# Shaping a nanobody against a bacterial DUF3303 protein

The starting design is a nanobody that lies across a helix, a loop and a strand of its target, a bacterial DUF3303 domain-containing protein. All structures and changes in binding described here are computed, not measured.

Target sequence: MTFLMHWQFKTGYHEQAARRFMSTGAPMPEGCSSWTRYHAPGSVEGWIIVETDDAGVCYEHAAEWAEFLNWTVTPVFPDEQAGALISKVYS

Starting nanobody: EVQLLESGGGEVQPGGSLRLSCAASGFTFSDAWMSWYRQAPGKQREWVSTITSSGGTLYAESVKGRFTISRDNAKNTLYLQMSSLRAEDTAVYYCAKLLVGGKKDKGEPGIYWGQGTLVTVKP

In silico complex, binder last:
């Protein structure tokens, strides 16, 4: 299942968060099969596309970084899956 | 399999210099972000420096200006040039491979560790 994780820096935490990212690589927790991370300019916000069968991975990662970052986590669906569900709902 | 083998540790006097090496295999070294960590006796492992795949570097404040991280992609080797060494730099130094982005295979760790090399700065 695919989740879009969106972060924003909390005021005053930019350098701390950036240094922790550089030191650790900010890996996703065990149970995540893949992730792709994108930074807005300045890393002041960004997005992670997460593949996992366990949404607890998203919870754990967001909690680990919650001191520095505000998070929104949204389940997302590719066109093929969305199309199947749209046709089912609106048939 | 990711393998990291550190070398170059030893004893040195305060103000002296050492160069650590880390031989890497089992992955595409030129794509990887690489780090040095260290662990003093009885303390938590602490980050020292990171070098990105494109050569960008960042240092812990405690070593900035004294240590230089570098890489040789042709030799699959990470280096740490240490100078102006102090007693508080005494630690086991670990080479680390970070997993920053792209894809993670199932069961892959976020950081791969070497076995460490001991640096002792005599008081």
């Amino acid at each position: 299942m695919t989740f879009l994780m969106h972060w924003q820096f909390k005021t005053g935490y930019h350098e701390q968060a950036a240094r922790r990212f550089m030191s650790t690589g900010a890996p996703m927790p065990e149970g995540c099969s893949s992730w792709t991370r994108y930074h807005a300019p300045g890393s002041v916000e960004g997005w992670i596309i997460v593949e996992t069968d366990d949404a607890g991975v998203c919870y754990e990662h967001a909690a680990e970084w919650a001191e520095f970052l505000n998070w929104t986590v949204t389940p997302v669906f590719p066109d093929e899956q969305a199309g199947a569900l749209i046709s089912k709902v609106y048939s | 399999e990711v393998q990291l083998l550190e070398s170059g540790g030893g004893e040195v006097q305060p103000g002296g210099s050492l160069r650590l090496s880390c031989a890497a295999s089992g992955f595409t070294f030129s794509d990887a972000w690489m780090s040095w960590y260290r662990q003093a006796p009885g303390k938590q492992r602490e980050w020292v420096s990171t070098i990105t795949s494109s050569g960008g570097t960042l240092y812990a404040e405690s070593v900035k200006g004294r240590f230089t991280i570098s890489r040789d992609n042709a030799k699959n080797t990470l280096y740490l040039q240490m100078s102006s060494l102090r007693a508080e730099d005494t630690a086991v130094y670990y080479c680390a491979k970070l997993l920053v982005g792209g894809k993670k295979d199932k069961g892959e760790p976020g950081i791969y560790w070497g076995q460490g090399t001991l640096v002792t700065v005599k008081p």

Numbering is sequential along each chain and follows no antibody scheme. The nanobody's Trp33 in CDR1, Tyr37 and Trp47 in the framework, and Thr50, Leu58 and Tyr59 in CDR2 cradle the target helix from Arg19 to Ser23. CDR3 reaches over target Thr24 and Gly25 to the strand bearing Trp35. Each variant mutates the parent sequence, meaning the best nanobody so far.

## 1. Leu98 to Val, Glu108 to Asp

In CDR3, Leu98 rests on target Thr24 and Gly25, while Glu108 has no lasting contact. The variant is predicted to bind more weakly than the parent sequence. It cannot be placed reliably on the target; valine may be too short to cover this patch.

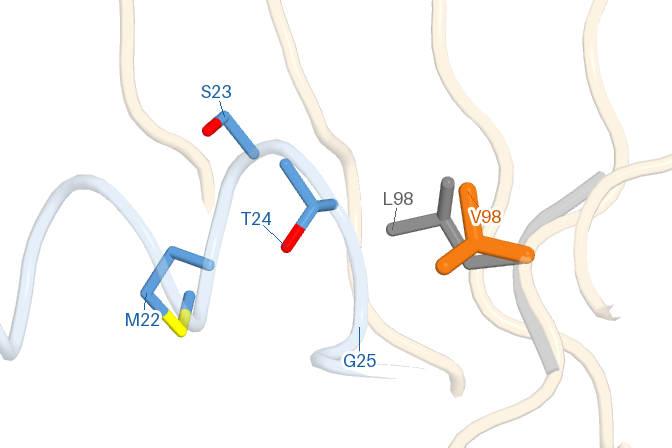
Leu98 to Val beside target Met22 to Gly25, with the old side chain gray, the new one orange and the target blue. Dashes in these pictures mark polar contacts in a single prediction; a bond that most other predictions lack is treated as absent in the text.

## 2. Thr50 to Trp, Gly102 to Trp

Thr50 touches target Met22 and hydrogen-bonds to its backbone; Gly102 in CDR3 grazes target Trp35 and Thr36. The prediction is a loss of affinity. No dependable structure emerges, but large indole rings could crowd either site, and Trp50 lacks threonine's hydroxyl.

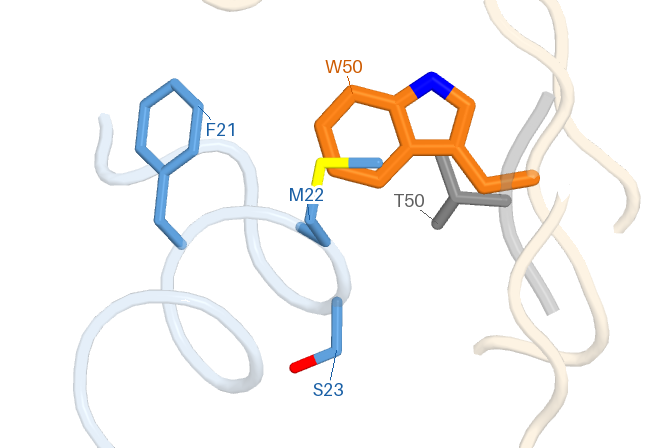
Thr50 to Trp beside target Phe21, Met22 and Ser23.

## 3. Trp33 to Met, Leu98 to Gln

Trp33 covers target Phe21 and Met22, and Leu98 covers target Thr24 and Gly25. As modelled, this variant binds worse. Its placement is uncertain, though both mutations plausibly sacrifice nonpolar packing.

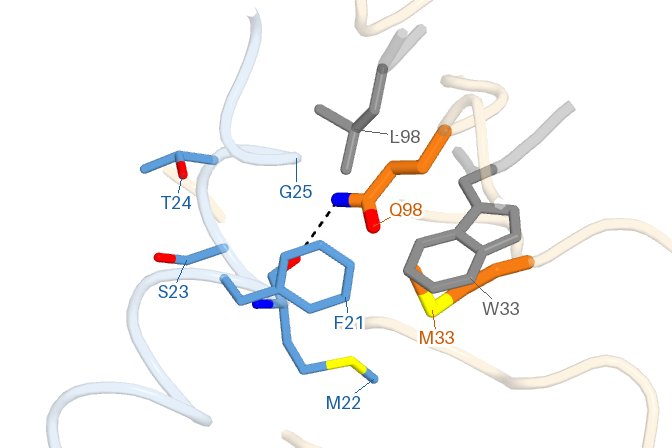
Trp33 to Met and Leu98 to Gln along target Phe21 to Gly25.

## 4. Leu98 to His, Val100 to Trp

Leu98 meets target Thr24 and Gly25. Val100 touches target Phe21 and makes backbone hydrogen bonds to Trp35 and Arg37. The predicted effect on binding is a reduction. Without a reliable model, histidine's polarity and tryptophan's bulk are only possible causes.

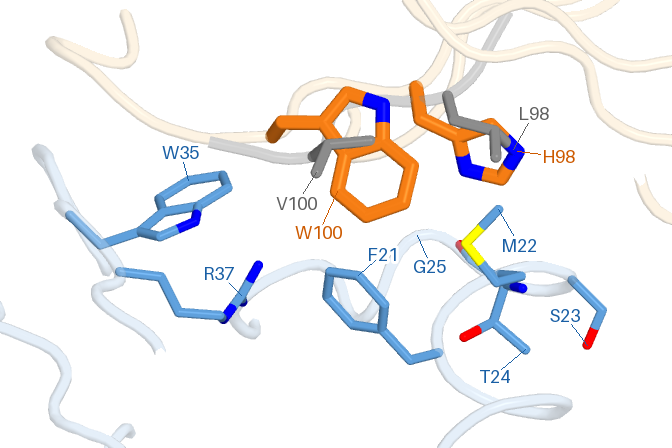
Leu98 to His and Val100 to Trp near target Phe21, Gly25 and Trp35.

## 5. Leu98 to Val, Ile111 to Leu

Leu98 presses on target Thr24, which Ile111 in CDR3 only brushes. Compared computationally with the parent sequence, still the starting design, binding is judged worse. The geometry is unresolved. A second loss with Val98 casts suspicion on it without isolating it.

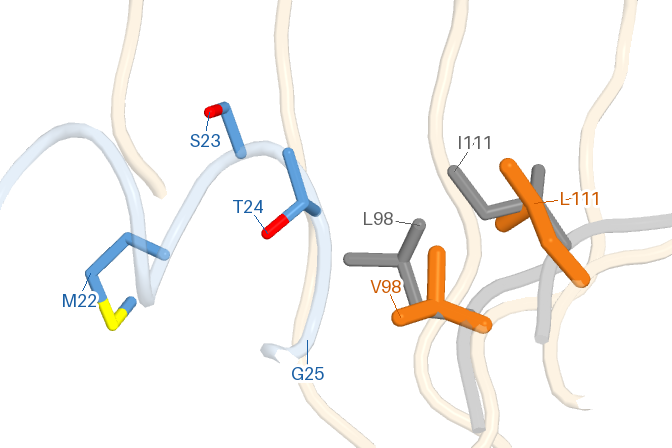
Leu98 to Val and Ile111 to Leu near target Met22 to Gly25.

## 6. Leu99 to Asn, Val100 to Met

Leu99 lies against target Trp35, and Val100 bridges target Phe21 and the strand. The variant is expected to bind more strongly, and it becomes the parent sequence.

Asn99 only skims target Pro27. Met100 lies on target Gly25 and Trp35, keeps the backbone bond to Trp35 and adds one to Met28. Its longer, flexible side chain may fit better between loop and strand, although Asn99 could contribute too. The predicted gain comes despite Glu108 approaching the like-charged target Glu30.

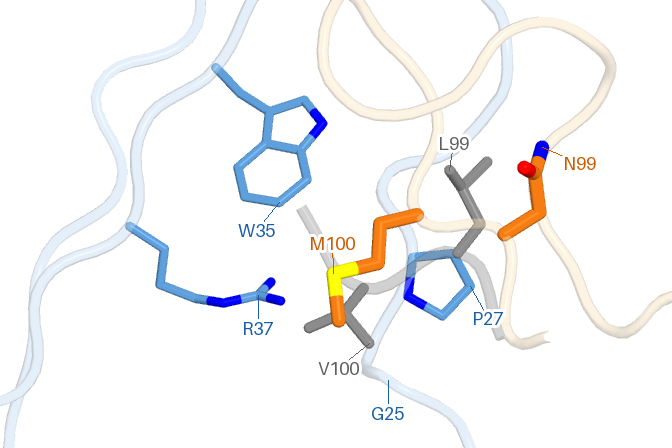
Leu99 to Asn and Val100 to Met near target Gly25, Pro27 and Trp35, with the old binder overlaid on the new pose.

## 7. Met100 to Val, Lys104 to Gln

Met100 contacts target Gly25, Met28 and Trp35, while Lys104 in CDR3 now has no steady partner. Predicted affinity falls. Val100 retains only target Gly25, and Gln104 grazes target Pro27, Met28 and Trp35. The lost contacts seem to outweigh any relief from Glu108 leaving target Glu30.

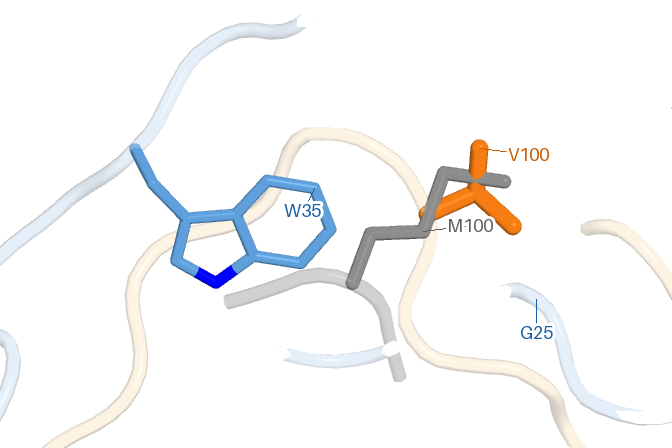
Met100 to Val near target Gly25 and Trp35, with the old binder overlaid on the new pose.

## 8. Leu98 to Phe, Lys103 to Glu

Leu98 now spans target Ser23 to Gly25, and Lys103 in CDR3 touches target Ser34. As modelled, the variant binds better, and both mutations are carried forward.

Phe98 covers the same residues, perhaps more fully because a flat ring suits a surface of small side chains. Glu103 makes no lasting contact. Met100 shifts its packing from target Trp35 to Phe21, and Gly102 pairs with the backbone of target Trp35, although Thr50 loses its packing on target Met22. Either mutation could drive this rearrangement.

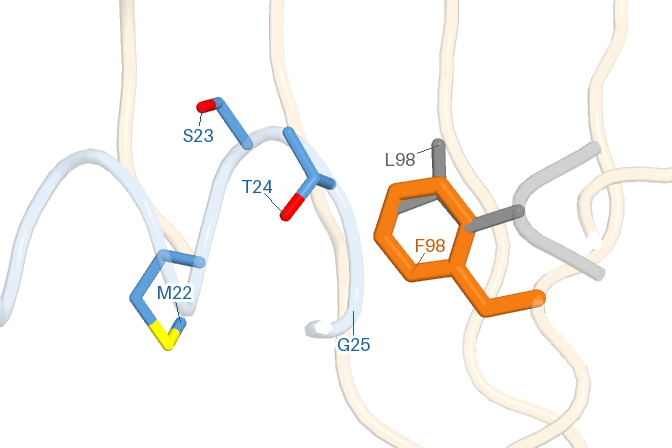
Leu98 to Phe beside target Met22 to Gly25.

## 9. Leu58 to Ile, Gly102 to Arg

Leu58 touches target Arg19 and Met22; Gly102 bonds to the backbone of target Trp35. The computed effect is a large reduction in binding. Ile58 loses target Arg19, and Arg102 trades backbone pairing for packing on target Trp35. New contacts from Met100 and Gly101 apparently cannot compensate.

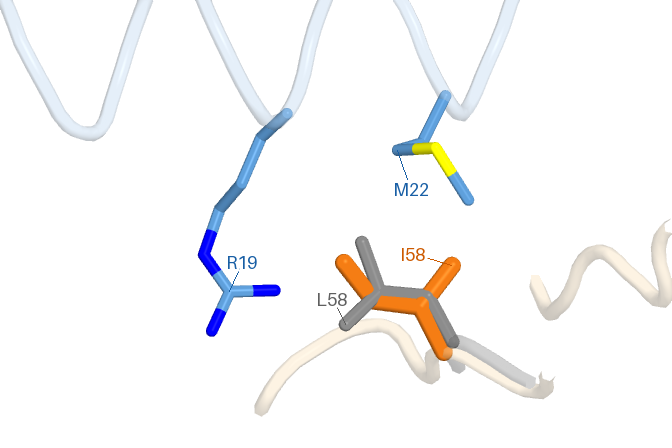
Leu58 to Ile beside target Arg19 and Met22.

## 10. Thr50 to Trp, Asn99 to Leu

Thr50 bonds to the backbone of target Met22, and Asn99 now rests on target Trp35. Against the parent sequence, modelled binding is judged far worse. No trustworthy pose results. Since the starting design accommodates Leu99, the bulky Trp50 is the likelier cause.

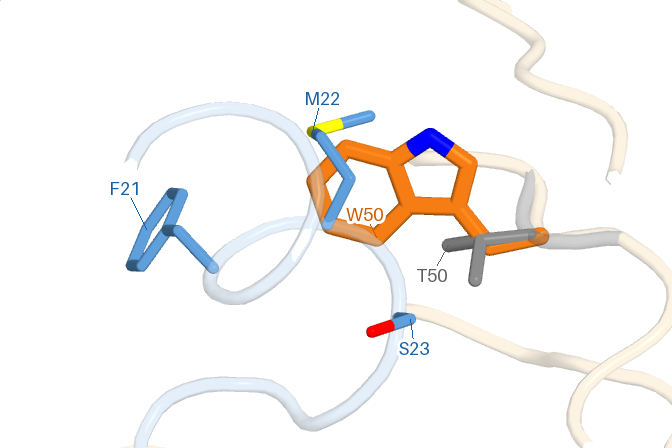
Thr50 to Trp near target Phe21 to Ser23, overlaid on the earlier pose.

## 11. Phe98 to Tyr, Met100 to Lys

Phe98 covers target Ser23 to Gly25, and Met100 lies against target Phe21 and Gly25. The variant is expected to bind far more weakly. Its contacts are uncertain, but burying a hydroxyl or a charge here could be costly.

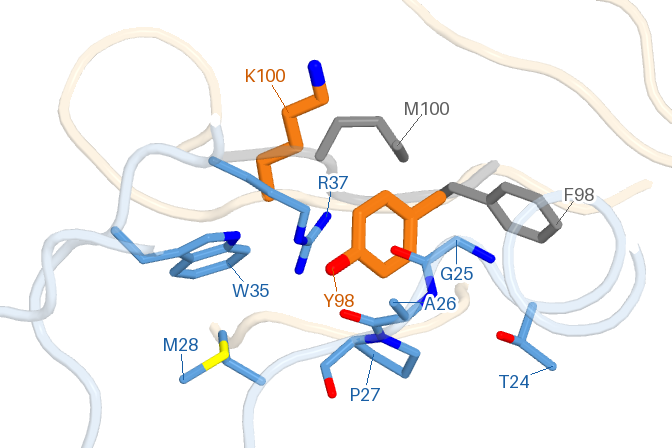
Phe98 to Tyr and Met100 to Lys near target Thr24 to Met28 and Trp35, overlaid on the earlier pose.

## 12. Lys104 to Gln, Asp105 to Lys

Neither CDR3 residue holds a steady contact. The prediction is an affinity gain, and this variant becomes the parent sequence.

Gln104 nestles against target Cys32, Ser33 and Trp35 and pairs with the Ser33 backbone, while Gly107 gains a backbone bond to target Glu30. Lys105 remains free. Neutral glutamine may settle on the strand more readily than lysine. It makes only glancing contact in variant 7, so its fit probably depends on the surrounding loop.

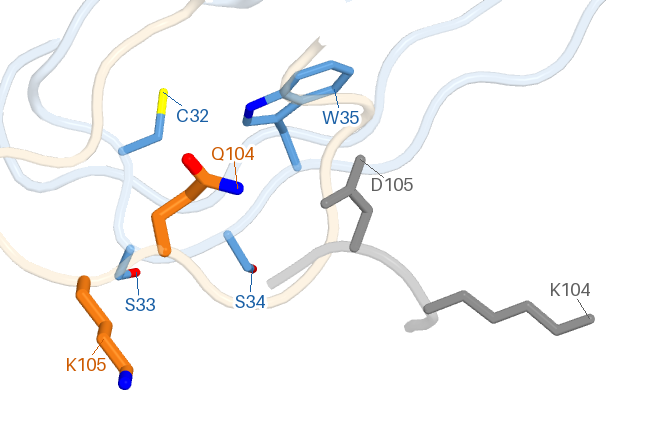
Lys104 to Gln and Asp105 to Lys near target Cys32 to Trp35, with the old binder overlaid on the new pose.

## 13. Leu58 to Tyr, Gly107 to Arg

Leu58 sits on target Arg19 and Met22; Gly107 bonds to target Glu30. The variant is predicted to bind much worse. Neither new residue holds a contact, and the nanobody shifts, pulling its Trp33 off target Phe21 and Met22. Added bulk may force this move, and the contacts gained elsewhere seem poor substitutes.

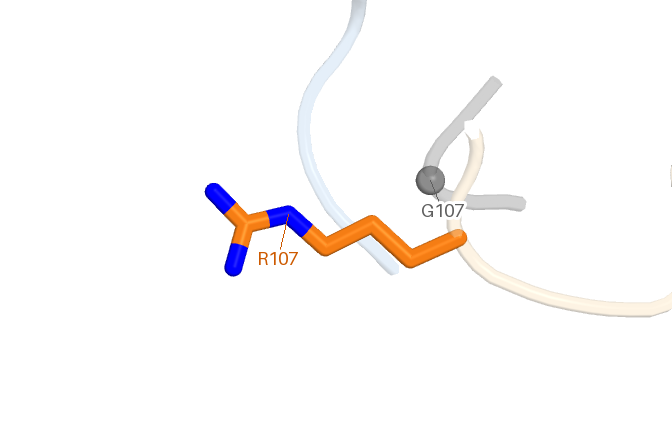
Gly107 to Arg, with the old binder overlaid on the new pose and no target residue near enough to draw.

## 14. Phe98 to Leu, Met100 to Val

Phe98 and Met100 together cover target Phe21 and Ser23 to Gly25. Restoring the starting residues has the predicted effect of sharply reducing binding. Leu98 misses target Ser23, and Val100 merely brushes target Gly25 and Trp35, suggesting that the smaller pair underfills the site.

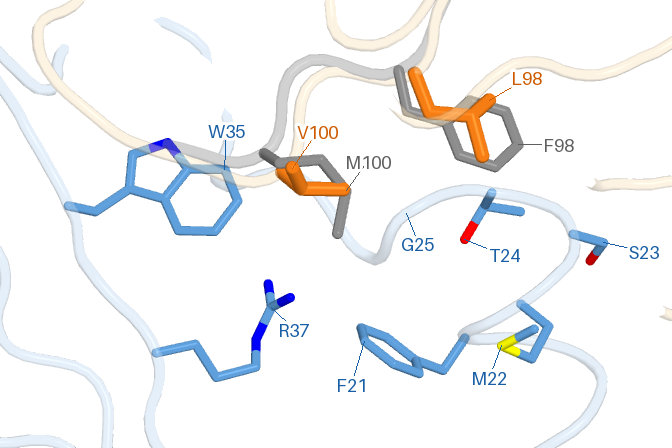
Phe98 to Leu and Met100 to Val near target Phe21 to Gly25 and Trp35.

## 15. Phe98 to Asn, Ile111 to Trp

Phe98 spans target Ser23 to Gly25, with Ile111 now seated on target Thr24. Set against the parent sequence, computed binding is judged far worse. The pose is undetermined; asparagine may cover too little, or tryptophan may crowd its neighbours.

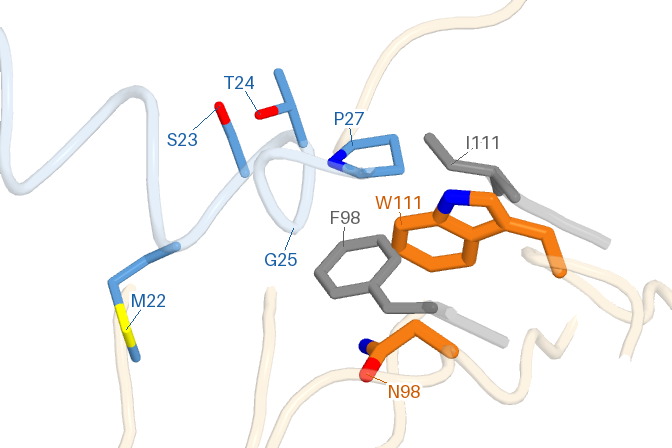
Phe98 to Asn and Ile111 to Trp near target Met22 to Gly25 and Pro27.

## 16. Met100 to Trp, Ile111 to Leu

Met100 touches target Phe21 and Gly25, and Ile111 touches target Thr24. Much weaker binding is expected. No reliable structure explains it, though a rigid indole may not fit where methionine can bend.

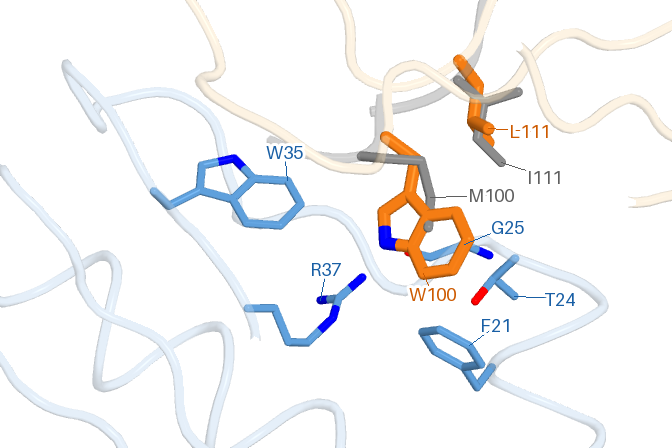
Met100 to Trp and Ile111 to Leu near target Phe21, Thr24, Gly25 and Trp35.

## 17. Phe98 to Thr, Gln104 to Glu

Phe98 lies over target Ser23 to Gly25, and Gln104 against target Cys32, Ser33 and Trp35. Predicted affinity drops steeply, and the placement is unclear. Threonine offers less surface, and glutamate might be repelled by target Glu30.

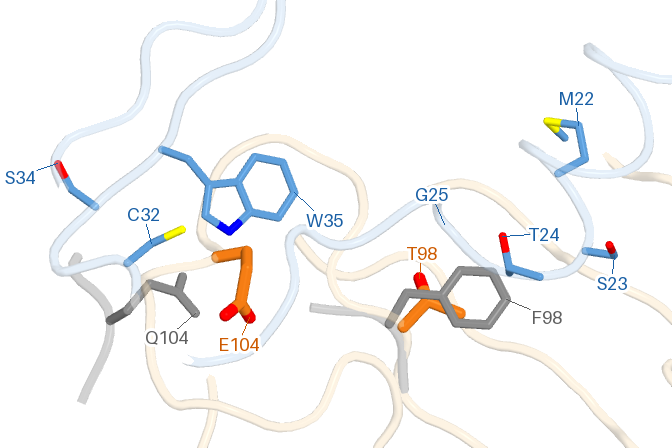
Phe98 to Thr and Gln104 to Glu near target Thr24, Cys32 and Trp35, overlaid on the earlier pose.

## 18. Met100 to Thr, Glu103 to Ser

Met100 reaches target Phe21 and Gly25; Glu103 skims target Ser33 and Ser34. As modelled, the variant binds far worse. Thr100 loses target Phe21, Ser103 stays peripheral, and Gln104 releases target Cys32 and Ser33. Shortening residue 100 may therefore unsettle the loop further along.

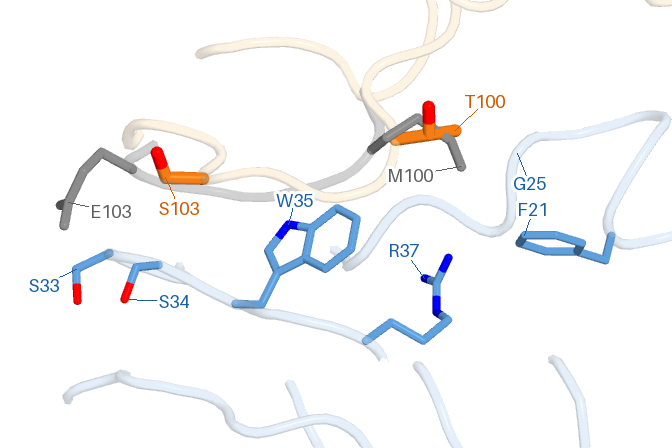
Met100 to Thr and Glu103 to Ser near target Phe21, Gly25 and Ser33 to Trp35.

## 19. Leu58 to His, Gly107 to Gln

Leu58 contacts target Arg19 and Met22, and Gly107 bonds to target Glu30. The modelled effect is a large reduction in binding. His58 keeps only target Met22, and Tyr59 loses its bond to target Arg19, now near the nanobody's like-charged Lys64. Gln107 just grazes target Glu30, and Gln104 loses some packing. Both edges of the interface appear to loosen.

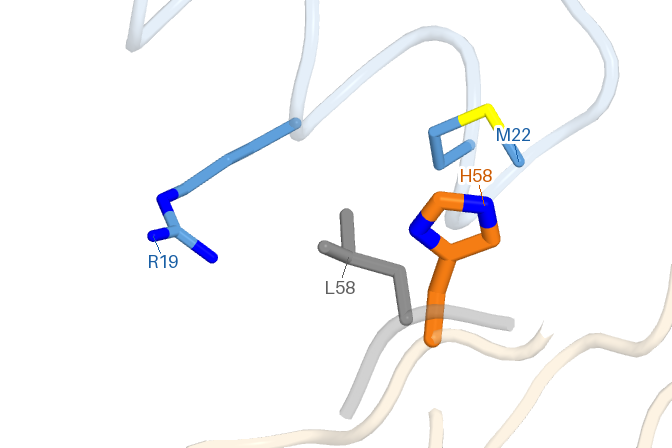
Leu58 to His beside target Arg19 and Met22.

## What the target wants from a binder

The best design is variant 12, predicted to bind far better than the start through a confidently modelled interface. It carries Leu98 to Phe, Leu99 to Asn, Val100 to Met, Lys103 to Glu, Lys104 to Gln and Asp105 to Lys, all in CDR3.

Final nanobody: EVQLLESGGGEVQPGGSLRLSCAASGFTFSDAWMSWYRQAPGKQREWVSTITSSGGTLYAESVKGRFTISRDNAKNTLYLQMSSLRAEDTAVYYCAKFNMGGEQKKGEPGIYWGQGTLVTVKP

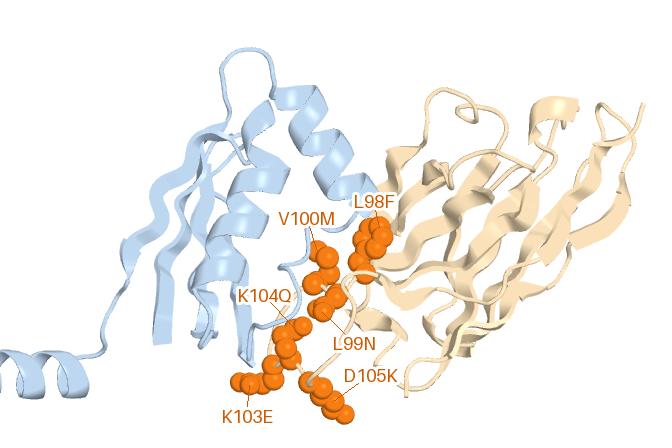
The final complex, with the target pale blue, the nanobody pale orange and the mutated side chains as orange spheres.

Because mutations come in pairs, preferences at single positions are inferences. Around the target helix, the predictions favor keeping the nanobody's original surface: aromatic Trp33 and Trp47, hydrogen bonds from Tyr37, the small Thr50 and the Tyr59 backbone, and Leu58 spanning target Arg19 and Met22.

In CDR3, they favor a nonpolar ring at 98 over target Ser23 to Gly25, flexible methionine at 100 reaching target Phe21, and isoleucine at 111 beside target Thr24. Neutral Gln104 and glycines at 102 and 107 supply backbone bonds to target Ser33, Trp35 and Glu30, respectively.

The predictions disfavor small or polar residues at 98, and short, charged or very bulky ones at 100. They also weigh against tryptophan at 50, replacing Leu58, an acid at 104, and large side chains in place of either glycine.